Side-chain replacements in an antibody Fv modelled against a bacterial nucleotidyl transferase domain protein

The target is a bacterial polymerase nucleotidyl transferase domain-containing protein, represented by this sequence: MDNPNLTKNQKAALQGYLGILQRNYQDKILQVVLFGSVARGECDQESDIDLLVVLKNGDRRLRDEISMASFDLILKYDVILSPMVMDRETYEWHKRYKDPLYNSIKKDGIDLWMKR

The starting binder is an antibody Fv: VH: EVKLQESGGGLVQPGGSLKLSCATSGFTFKRAAMYWVRQTPEKRLEWVAYINHYGNFEYYPDTVKGRFTISRDNAKNTLYLQMSRLKSEDTAMYYCARVRLRVGLDYWGQGTTVTVSS VL: DIVLTQSPSSLSASLGDTITITCHASQNGIAIHSWYQQKPGNIPKLLIYKTSNLHTGVPSRFSGSGSGTGFTLTISSLQPEDIATYYCQQLYRPVITFGGGTKLEIK

The predicted pose of the binder on its target:
């Protein structure tokens, strides 16, 4: 949540998206992780805000809804907000294979999902 | 230099299928969201598919939903459109286009013609 | 669903004229408004984005304006190479809507 290198608009977009997830999808989401250049502190105003969103249960409609929720914030704040939404089974596959995505999350990922 | 090149168009009968490809170069394809857009013989422009840069979110207008499938291979820098159960109304020039969500469709391919006739 | 209505559908003007093309959106929403130029025999090209920003290489005689549901493309000092069809477009969420086009001819 606290990344001092984000612009005001980037911060507002990220906070707005997390707010949508908390208000509307809290019981559906297992994890939200910031990754990529923003998580490494190598960002500027043109950097993607890459977010992994892991769902507790597979649901294509839910995945699409959560992905679509980012578009209004991209337009409102003029930033690049890029959620990668997947179900738990899909993410466990990445963990099992230890592929580049999983390694990036483990190396640089910042967990943004605070349930309590 | 950004390049987008469509292929796979042709003449098909109603009910037929075609798969279009769009080879790209000159930009980081794996970071770019993409559209398929068509231009009808009446010169109207219509979007037919969207895919995000991860390739895990696709969206379609009702006119093609369930018949068209957009996909991408980021390792090959290639975008695809699988078209099934084609109708005469699908006759058009099909373009792939790069989108920047804060800007619009800033690069278009040369197009490939799909003609659906009996 | 947003419908874009362009006016006029065709236009004939003289070299050096200033012309205006309008685009009316059926709904006001969070959307990016753009204009595209398609010269005869060519592909569409982005001309103006975010209502008034010129895309790279677009001459300054092109300008865009508008807000809400009403948008305008203005071409001043009309040149022969401006013969084209012009399309307005709105992007809202992943949905794109295009106007019906305005065919510009030089008499």
């Amino acid at each position: 949540m606290d990344n001092p290198n984000l612009t005001k608009n980037q911060k507002a977009a990220l906070q707005g998206y997390l707010g949508i997830l908390q208000r509307n999808y809290q019981d559906k989401i297992l994890q939200v992780v910031l990754f990529g250049s923003v998580a490494r502190g190598e960002c500027d105003q043109e950097s993607d805000i890459d977010l992994l969103v892991v769902l507790k249960n597979g649901d294509r409609r839910l995945r699409d809804e959560i992905s679509m929720a980012s578009f209004d914030l991209i337009l409102k704040y003029d930033v690049i907000l890029s959620p990668m939404v997947m179900d738990r089974e899909t993410y466990e596959w990445h963990k099992r294979y230890k592929d580049p995505l999983y390694n990036s999350i483990k190396k640089d990922g910042i967990d943004l999902w605070m349930k309590r | 230099e950004v390049k987008l090149q469509e292929s796979g168009g042709g003449l098909v009968q109603p009910g037929g299928s075609l798969k279009l490809s769009c080879a790209t170069s000159g930009f980081t394809f794996k970071r770019a969201a993409m559209y398929w857009v068509r231009q009808t013989p009446e010169k109207r422009l219509e979007w037919v598919a969207y895919i995000n840069h991860y390739g895990n979110f696709e969206y379609y207008p009702d006119t093609v939903k369930g018949r068209f499938t957009i996909s991408r291979d980021n390792a090959k820098n290639t975008l695809y459109l699988q078209m099934s159960r084609l109708k005469s109304e699908d006759t058009a020039m099909y373009y792939c286009a790069r989108v920047r969500l804060r800007v619009g469709l800033d690069y278009w391919g040369q197009g490939t013609t799909v003609t659906v006739s009996s | 669903d947003i419908v874009l209505t362009q006016s006029p559908s065709s236009l004939s003007a003289s070299l050096g004229d200033t012309i205006t093309i309008t685009c009316h959106a059926s709904q006001n929403g969070i959307a990016i408004h753009s204009w595209y130029q398609q010269k005869p025999g060519n592909i569409p090209k982005l001309l103006i984005y975010k209502t008034s920003n010129l895309h790279t290489g677009v001459p300054s005689r092109f300008s865009g304006s508008g807000s809400g549901t009403g948008f305008t493309l203005t071409i001043s000092s009309l040149q022969p190479e401006d013969i084209a069809t012009y399309y307005c477009q709105q992007l809202y969420r992943p949905v794109i809507t295009f106007g019906g086009g305005t065919k510009l001819e030089i008499k």

Binder residues carry H: for the heavy chain or L: for the light chain and are numbered sequentially along each, while target residues have no prefix. All structures and outcomes here come from computation, and none is a laboratory measurement.

The site combines a helical hydrophobic patch (Met68, Phe71, Ile74 and Leu75), a strand segment from Ser82 to Val85, and acidic residues including Glu46, Asp48, Asp50, Asp72 and Asp78. Initially, CDR-H2 spans the strand and part of the patch, whose remainder is covered by CDR-H3, CDR-L1 and CDR-L3. Basic side chains from both chains pair with the acids. Each variant is made from, and compared with, the best design so far, called the template.

The first variant carries L:Arg93→Leu in CDR-L3, and predicted binding is improved. The arginine forms a salt bridge with Asp72, whereas the leucine lies against Phe71, Ile74 and Leu75. Covering this nonpolar surface appears to outweigh both the lost ion pair and the withdrawal of H:Leu101 from Phe71 and L:Pro94 from Met68. This variant becomes the template.

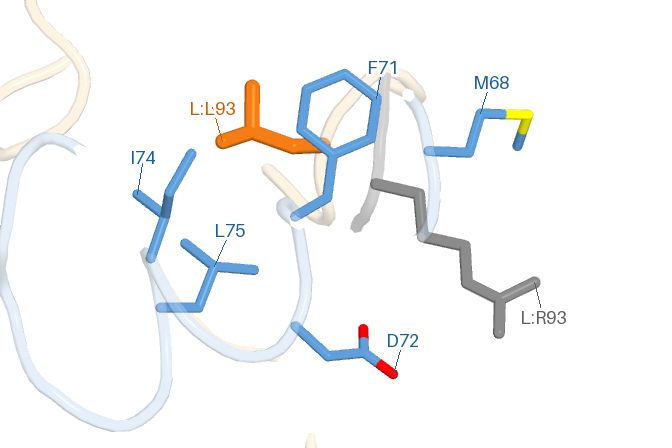
L:Arg93→Leu, with the old side chain in gray, the new one in orange, and target residues Met68, Phe71, Asp72, Ile74 and Leu75 in blue. Here and below, any dashes link polar atoms that lie close in one sampled model; the description keeps to bonds found in a majority of the models.

Combining H:Asn56→Tyr, L:Ala31→Leu and L:Pro94→Val gives much lower predicted affinity. In CDR-H2, H:Tyr56 gives up the asparagine's hydrogen bond to the Val85 backbone, instead touching Met84 and Met86 and hydrogen bonding to His94. Nearby, H:Tyr54 loses its bond to the Ser82 backbone and its contact with Pro83. L:Val94 adds Met68 to the proline's Phe71 contact, and neither residue at L:31 steadily engages the target. A disturbed fit along the strand is plausible, although no replacement is isolated, and none is kept.

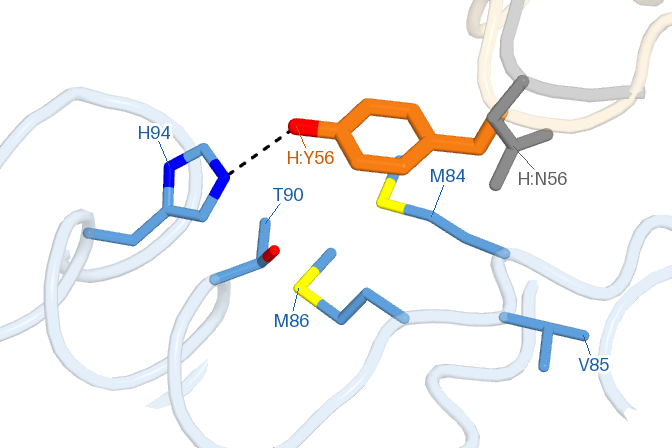
H:Asn56→Tyr beside Met84, Val85, Met86, Thr90 and His94.

With H:Arg31→Tyr, H:Tyr54→His and H:Arg102→Lys, one in each heavy-chain CDR, predicted binding is greatly reduced. H:Tyr31 only grazes Asp48, where the arginine pairs with both Asp48 and Asp50. H:His54 retains just Met84 of the tyrosine's partners. H:Lys102 keeps the salt bridge to Glu46 but not that to Asp78. New hydrogen bonds, from this lysine to the Gln45 backbone and from H:His53 to Asp50, evidently do not compensate, and the template stands.

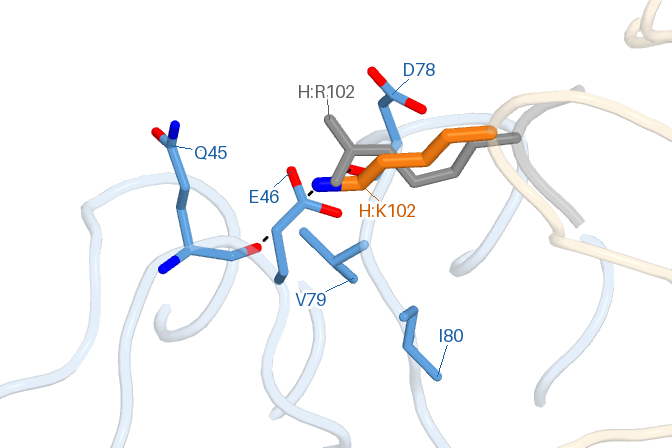
H:Arg102→Lys with Gln45, Glu46, Asp78, Val79 and Ile80.

Predicted affinity is lower after L:Leu93→Lys. The lysine restores the salt bridge to Asp72 but abandons Phe71, Ile74 and Leu75. Both basic residues tried here thus fare worse than leucine, supporting the inference that hydrophobic contact is worth more at this position than charge pairing. The leucine stays.

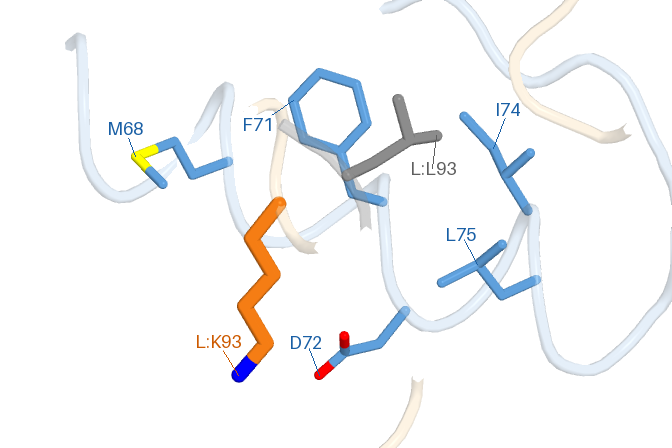
L:Leu93→Lys against Met68, Phe71, Asp72, Ile74 and Leu75.

In CDR-H2, H:His53→Lys yields higher predicted affinity. The histidine makes only glancing contact with Asp48, Asp50 and Ser82, while the longer, positively charged lysine forms salt bridges with both aspartates. H:Arg31 loses its bridge to Asp50, and H:Glu58 gains one to Arg60. Reach and charge probably suit the lysine to this acidic pair, and it is carried forward.

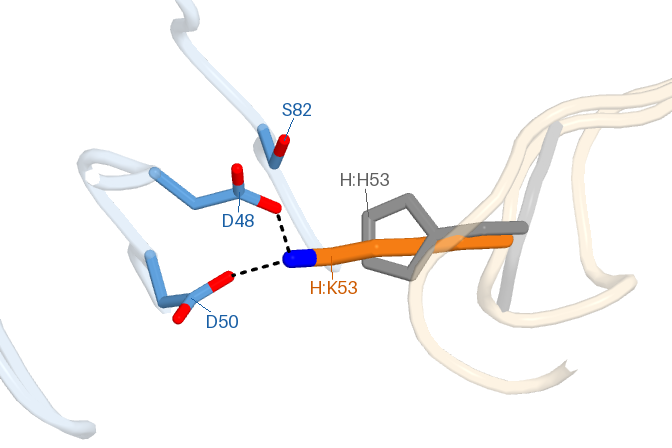
H:His53→Lys near Asp48, Asp50 and Ser82.

The CDR-H1 replacement H:Ala32→Tyr leaves predicted binding unchanged. Neither side chain has a lasting contact with the target, so the added ring seems to have nothing to act on. L:Pro94 regains Met68 without evident benefit, and the alanine is retained.

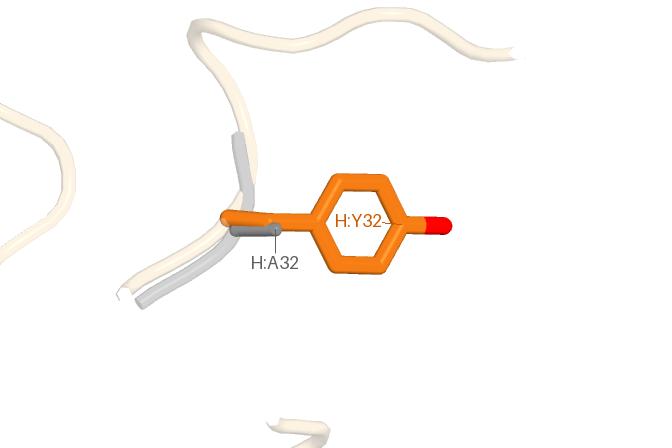
H:Ala32→Tyr, with no target residue near enough to be drawn.

When H:Tyr59→Trp, L:Ile30→Gly and L:Ile32→Tyr are made together, predicted affinity stays about the same. The tryptophan in CDR-H2 keeps Met68 and extends to Asp64. In CDR-L1, the glycine forfeits the contact of L:Ile30 with Leu75, while L:Tyr32 stays on Leu75 and adds a hydrogen bond to Asp78. Gains and losses may cancel, or each may be small. The template is not altered.

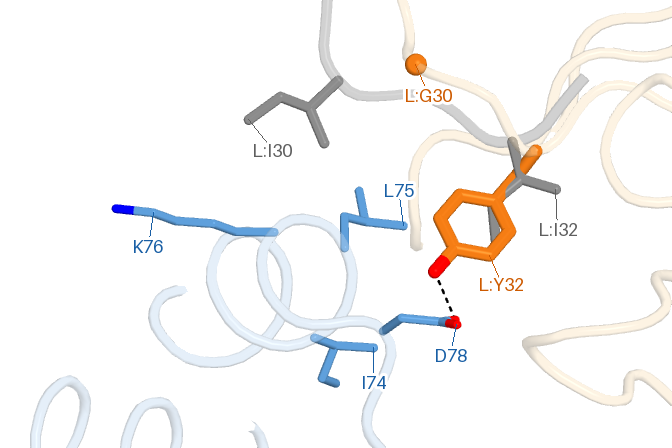
L:Ile32→Tyr and L:Ile30→Gly alongside Ile74, Leu75, Lys76 and Asp78.

The next variant joins H:Asn56→Asp, L:Ile32→Tyr and L:Tyr92→Asp, and its predicted binding is improved. H:Asp56, similar in size to asparagine, preserves the hydrogen bond to the Val85 backbone. L:Tyr32 still touches Leu75 and forms hydrogen bonds with Asp78 and the Ile74 backbone, which an isoleucine side chain cannot do. L:Pro94 also recovers Met68.

Other changes look unfavorable. In CDR-L3, L:Asp92 loses the tyrosine's Leu75 contact and hydrogen bond to Asp72, placing a negative charge near that acid, and H:Tyr54 loses its bond to the Ser82 backbone. The contacts explain the gain only partly, and no single replacement can be credited. All three enter the template.

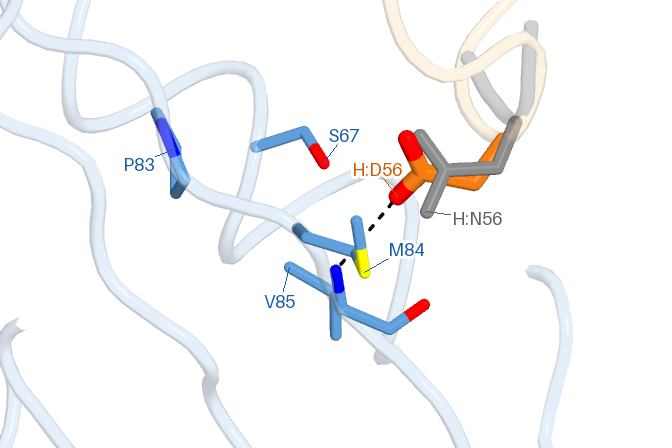
H:Asn56→Asp with Ser67, Pro83, Met84 and Val85.

Together, H:Tyr50→Gln, H:Phe57→Val and L:Tyr32→Asn reduce predicted binding sharply. H:Gln50 no longer holds Phe71, and H:Val57 reaches only Ser67, where the phenylalanine also covers Asp64, Met68 and Phe71. L:Asn32 keeps Leu75 but none of the tyrosine's hydrogen bonds. Stripping these aromatic rings probably leaves the helical patch poorly covered, even though H:Tyr59 now meets Phe71. The variant is set aside.

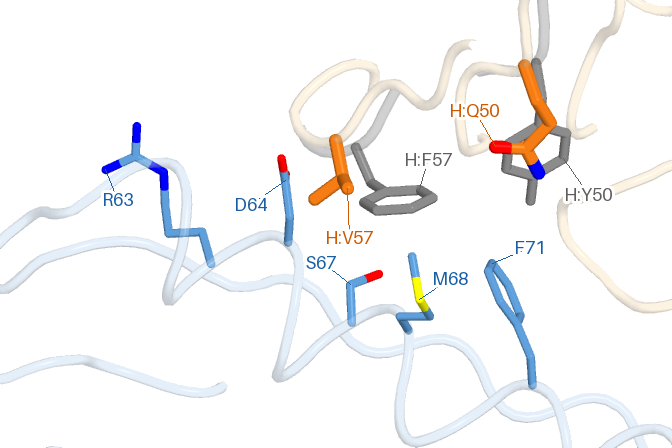
H:Phe57→Val and H:Tyr50→Gln with Arg63, Asp64, Ser67, Met68 and Phe71.

Made alone, H:Tyr54→His has essentially no effect on predicted affinity. The tyrosine touches Phe35, Ser82, Pro83 and Met84 and hydrogen bonds to Asp50, whereas the histidine meets only Met84. The salt bridge from H:Glu58 to Arg60 also disappears. The contacts do not explain this tolerance, and the template keeps its tyrosine.

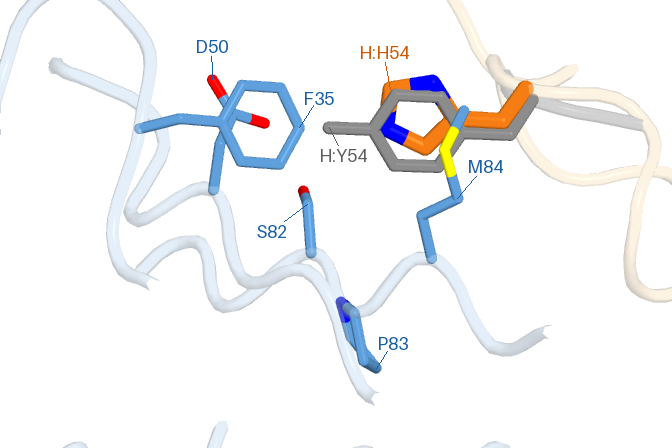
H:Tyr54→His among Phe35, Asp50, Ser82, Pro83 and Met84.

At the same position, H:Tyr54→Gln lowers predicted affinity. Glutamine, like histidine, retains only Met84, so the lost partners cannot distinguish the two outcomes. A flat, rigid ring may sit against the strand better than a flexible amide does. Tyrosine again remains.

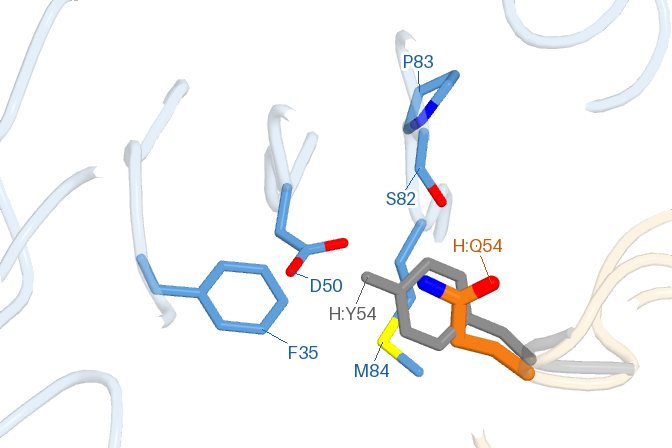
H:Tyr54→Gln among Phe35, Asp50, Ser82, Pro83 and Met84.

For the combination of H:Glu58→Ile, L:Tyr32→Leu and L:Leu91→Trp, predicted binding is reduced. H:Ile58 cannot pair with Arg60, and L:Leu32 keeps Leu75 without the hydrogen bonds to Ile74 and Asp78. L:Trp91, despite its bulk, only brushes Leu75, as the leucine does. H:Tyr50, L:Leu93 and L:Pro94 also lose contacts with the patch. Added hydrophobicity seems unhelpful where it removes polar bonds and covers no new surface, and none of these replacements is adopted.

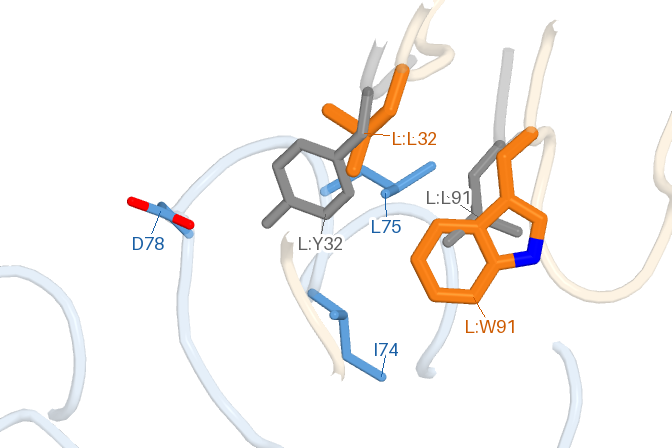
L:Tyr32→Leu and L:Leu91→Trp near Ile74, Leu75 and Asp78.

With L:Pro94→Asp in CDR-L3, predicted affinity is far lower. The proline rests on Met68 and Phe71, while the aspartate keeps only Phe71, a contact that H:Tyr50 now loses. A carboxylate beside this nonpolar surface probably sheds water without finding a partner, and the loop may also miss the rigidity of proline, which stays in the template.

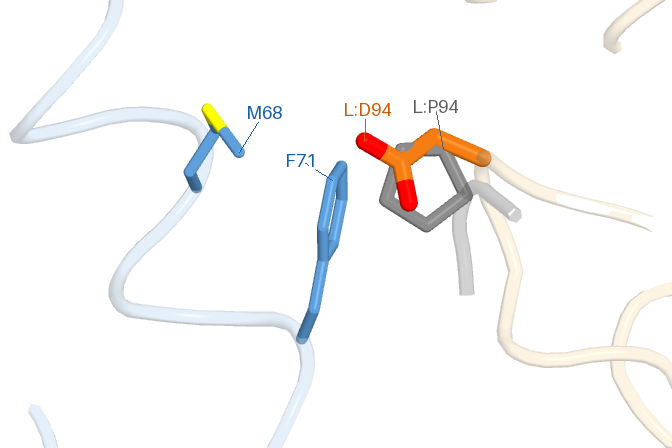
L:Pro94→Asp beside Met68 and Phe71.

On its own, H:Arg102→Lys in CDR-H3 leaves predicted binding about the same. The lysine loses the salt bridge to Asp78 but preserves the one to Glu46, the hydrogen bond to the Asp78 backbone and the contacts from Asp78 to Ile80. Either long basic side chain appears adequate, and the arginine is kept. Since H:Tyr54→His is also tolerated alone, H:Arg31→Tyr becomes a suspect in the earlier variant containing all three, although the template has since changed and the replacements may interact.

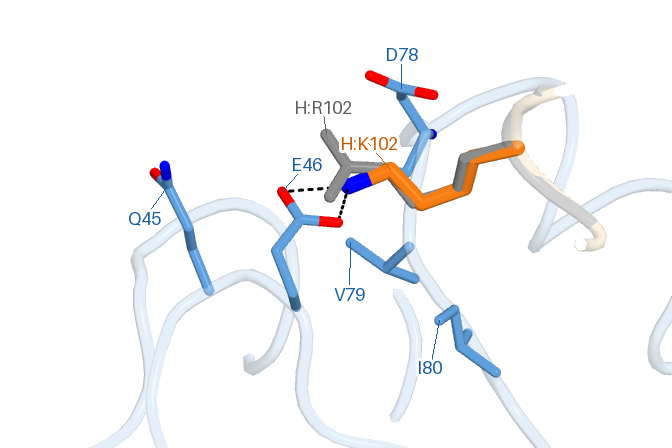
H:Arg102→Lys beside Gln45, Glu46, Asp78, Val79 and Ile80.

The best design overall carries H:His53→Lys, H:Asn56→Asp, L:Ile32→Tyr, L:Tyr92→Asp and L:Arg93→Leu. Its predicted binding is greatly improved over the start, and its interface is modelled with confidence.

Its sequence is: VH: EVKLQESGGGLVQPGGSLKLSCATSGFTFKRAAMYWVRQTPEKRLEWVAYINKYGDFEYYPDTVKGRFTISRDNAKNTLYLQMSRLKSEDTAMYYCARVRLRVGLDYWGQGTTVTVSS VL: DIVLTQSPSSLSASLGDTITITCHASQNGIAYHSWYQQKPGNIPKLLIYKTSNLHTGVPSRFSGSGSGTGFTLTISSLQPEDIATYYCQQLDLPVITFGGGTKLEIK

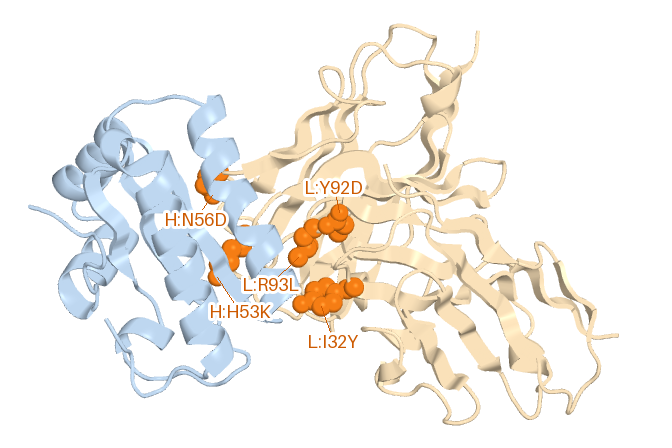
The whole final complex, with the target in pale blue, the binder in pale orange and the side chains that differ from the start as orange spheres.

Against this target, the predictions favor nonpolar cover for the helical patch and positive charge for the acids outside it. The clearest gains come from leucine at L:93, over Phe71, Ile74 and Leu75, and lysine at H:53, paired with Asp48 and Asp50. Single replacements also support proline at L:94, a ring at H:54, and arginine or lysine at H:102. Evidence from combined replacements, which is less certain, points to aromatics at H:50 and H:57, a hydrogen-bonding tyrosine at L:32, a small polar residue at H:56 for the Val85 backbone, and possibly arginine at H:31. The predictions disfavor a basic residue at L:93, even one that pairs with Asp72, as well as aspartate at L:94, glutamine at H:54 and the joint removal of the aromatic rings around the patch.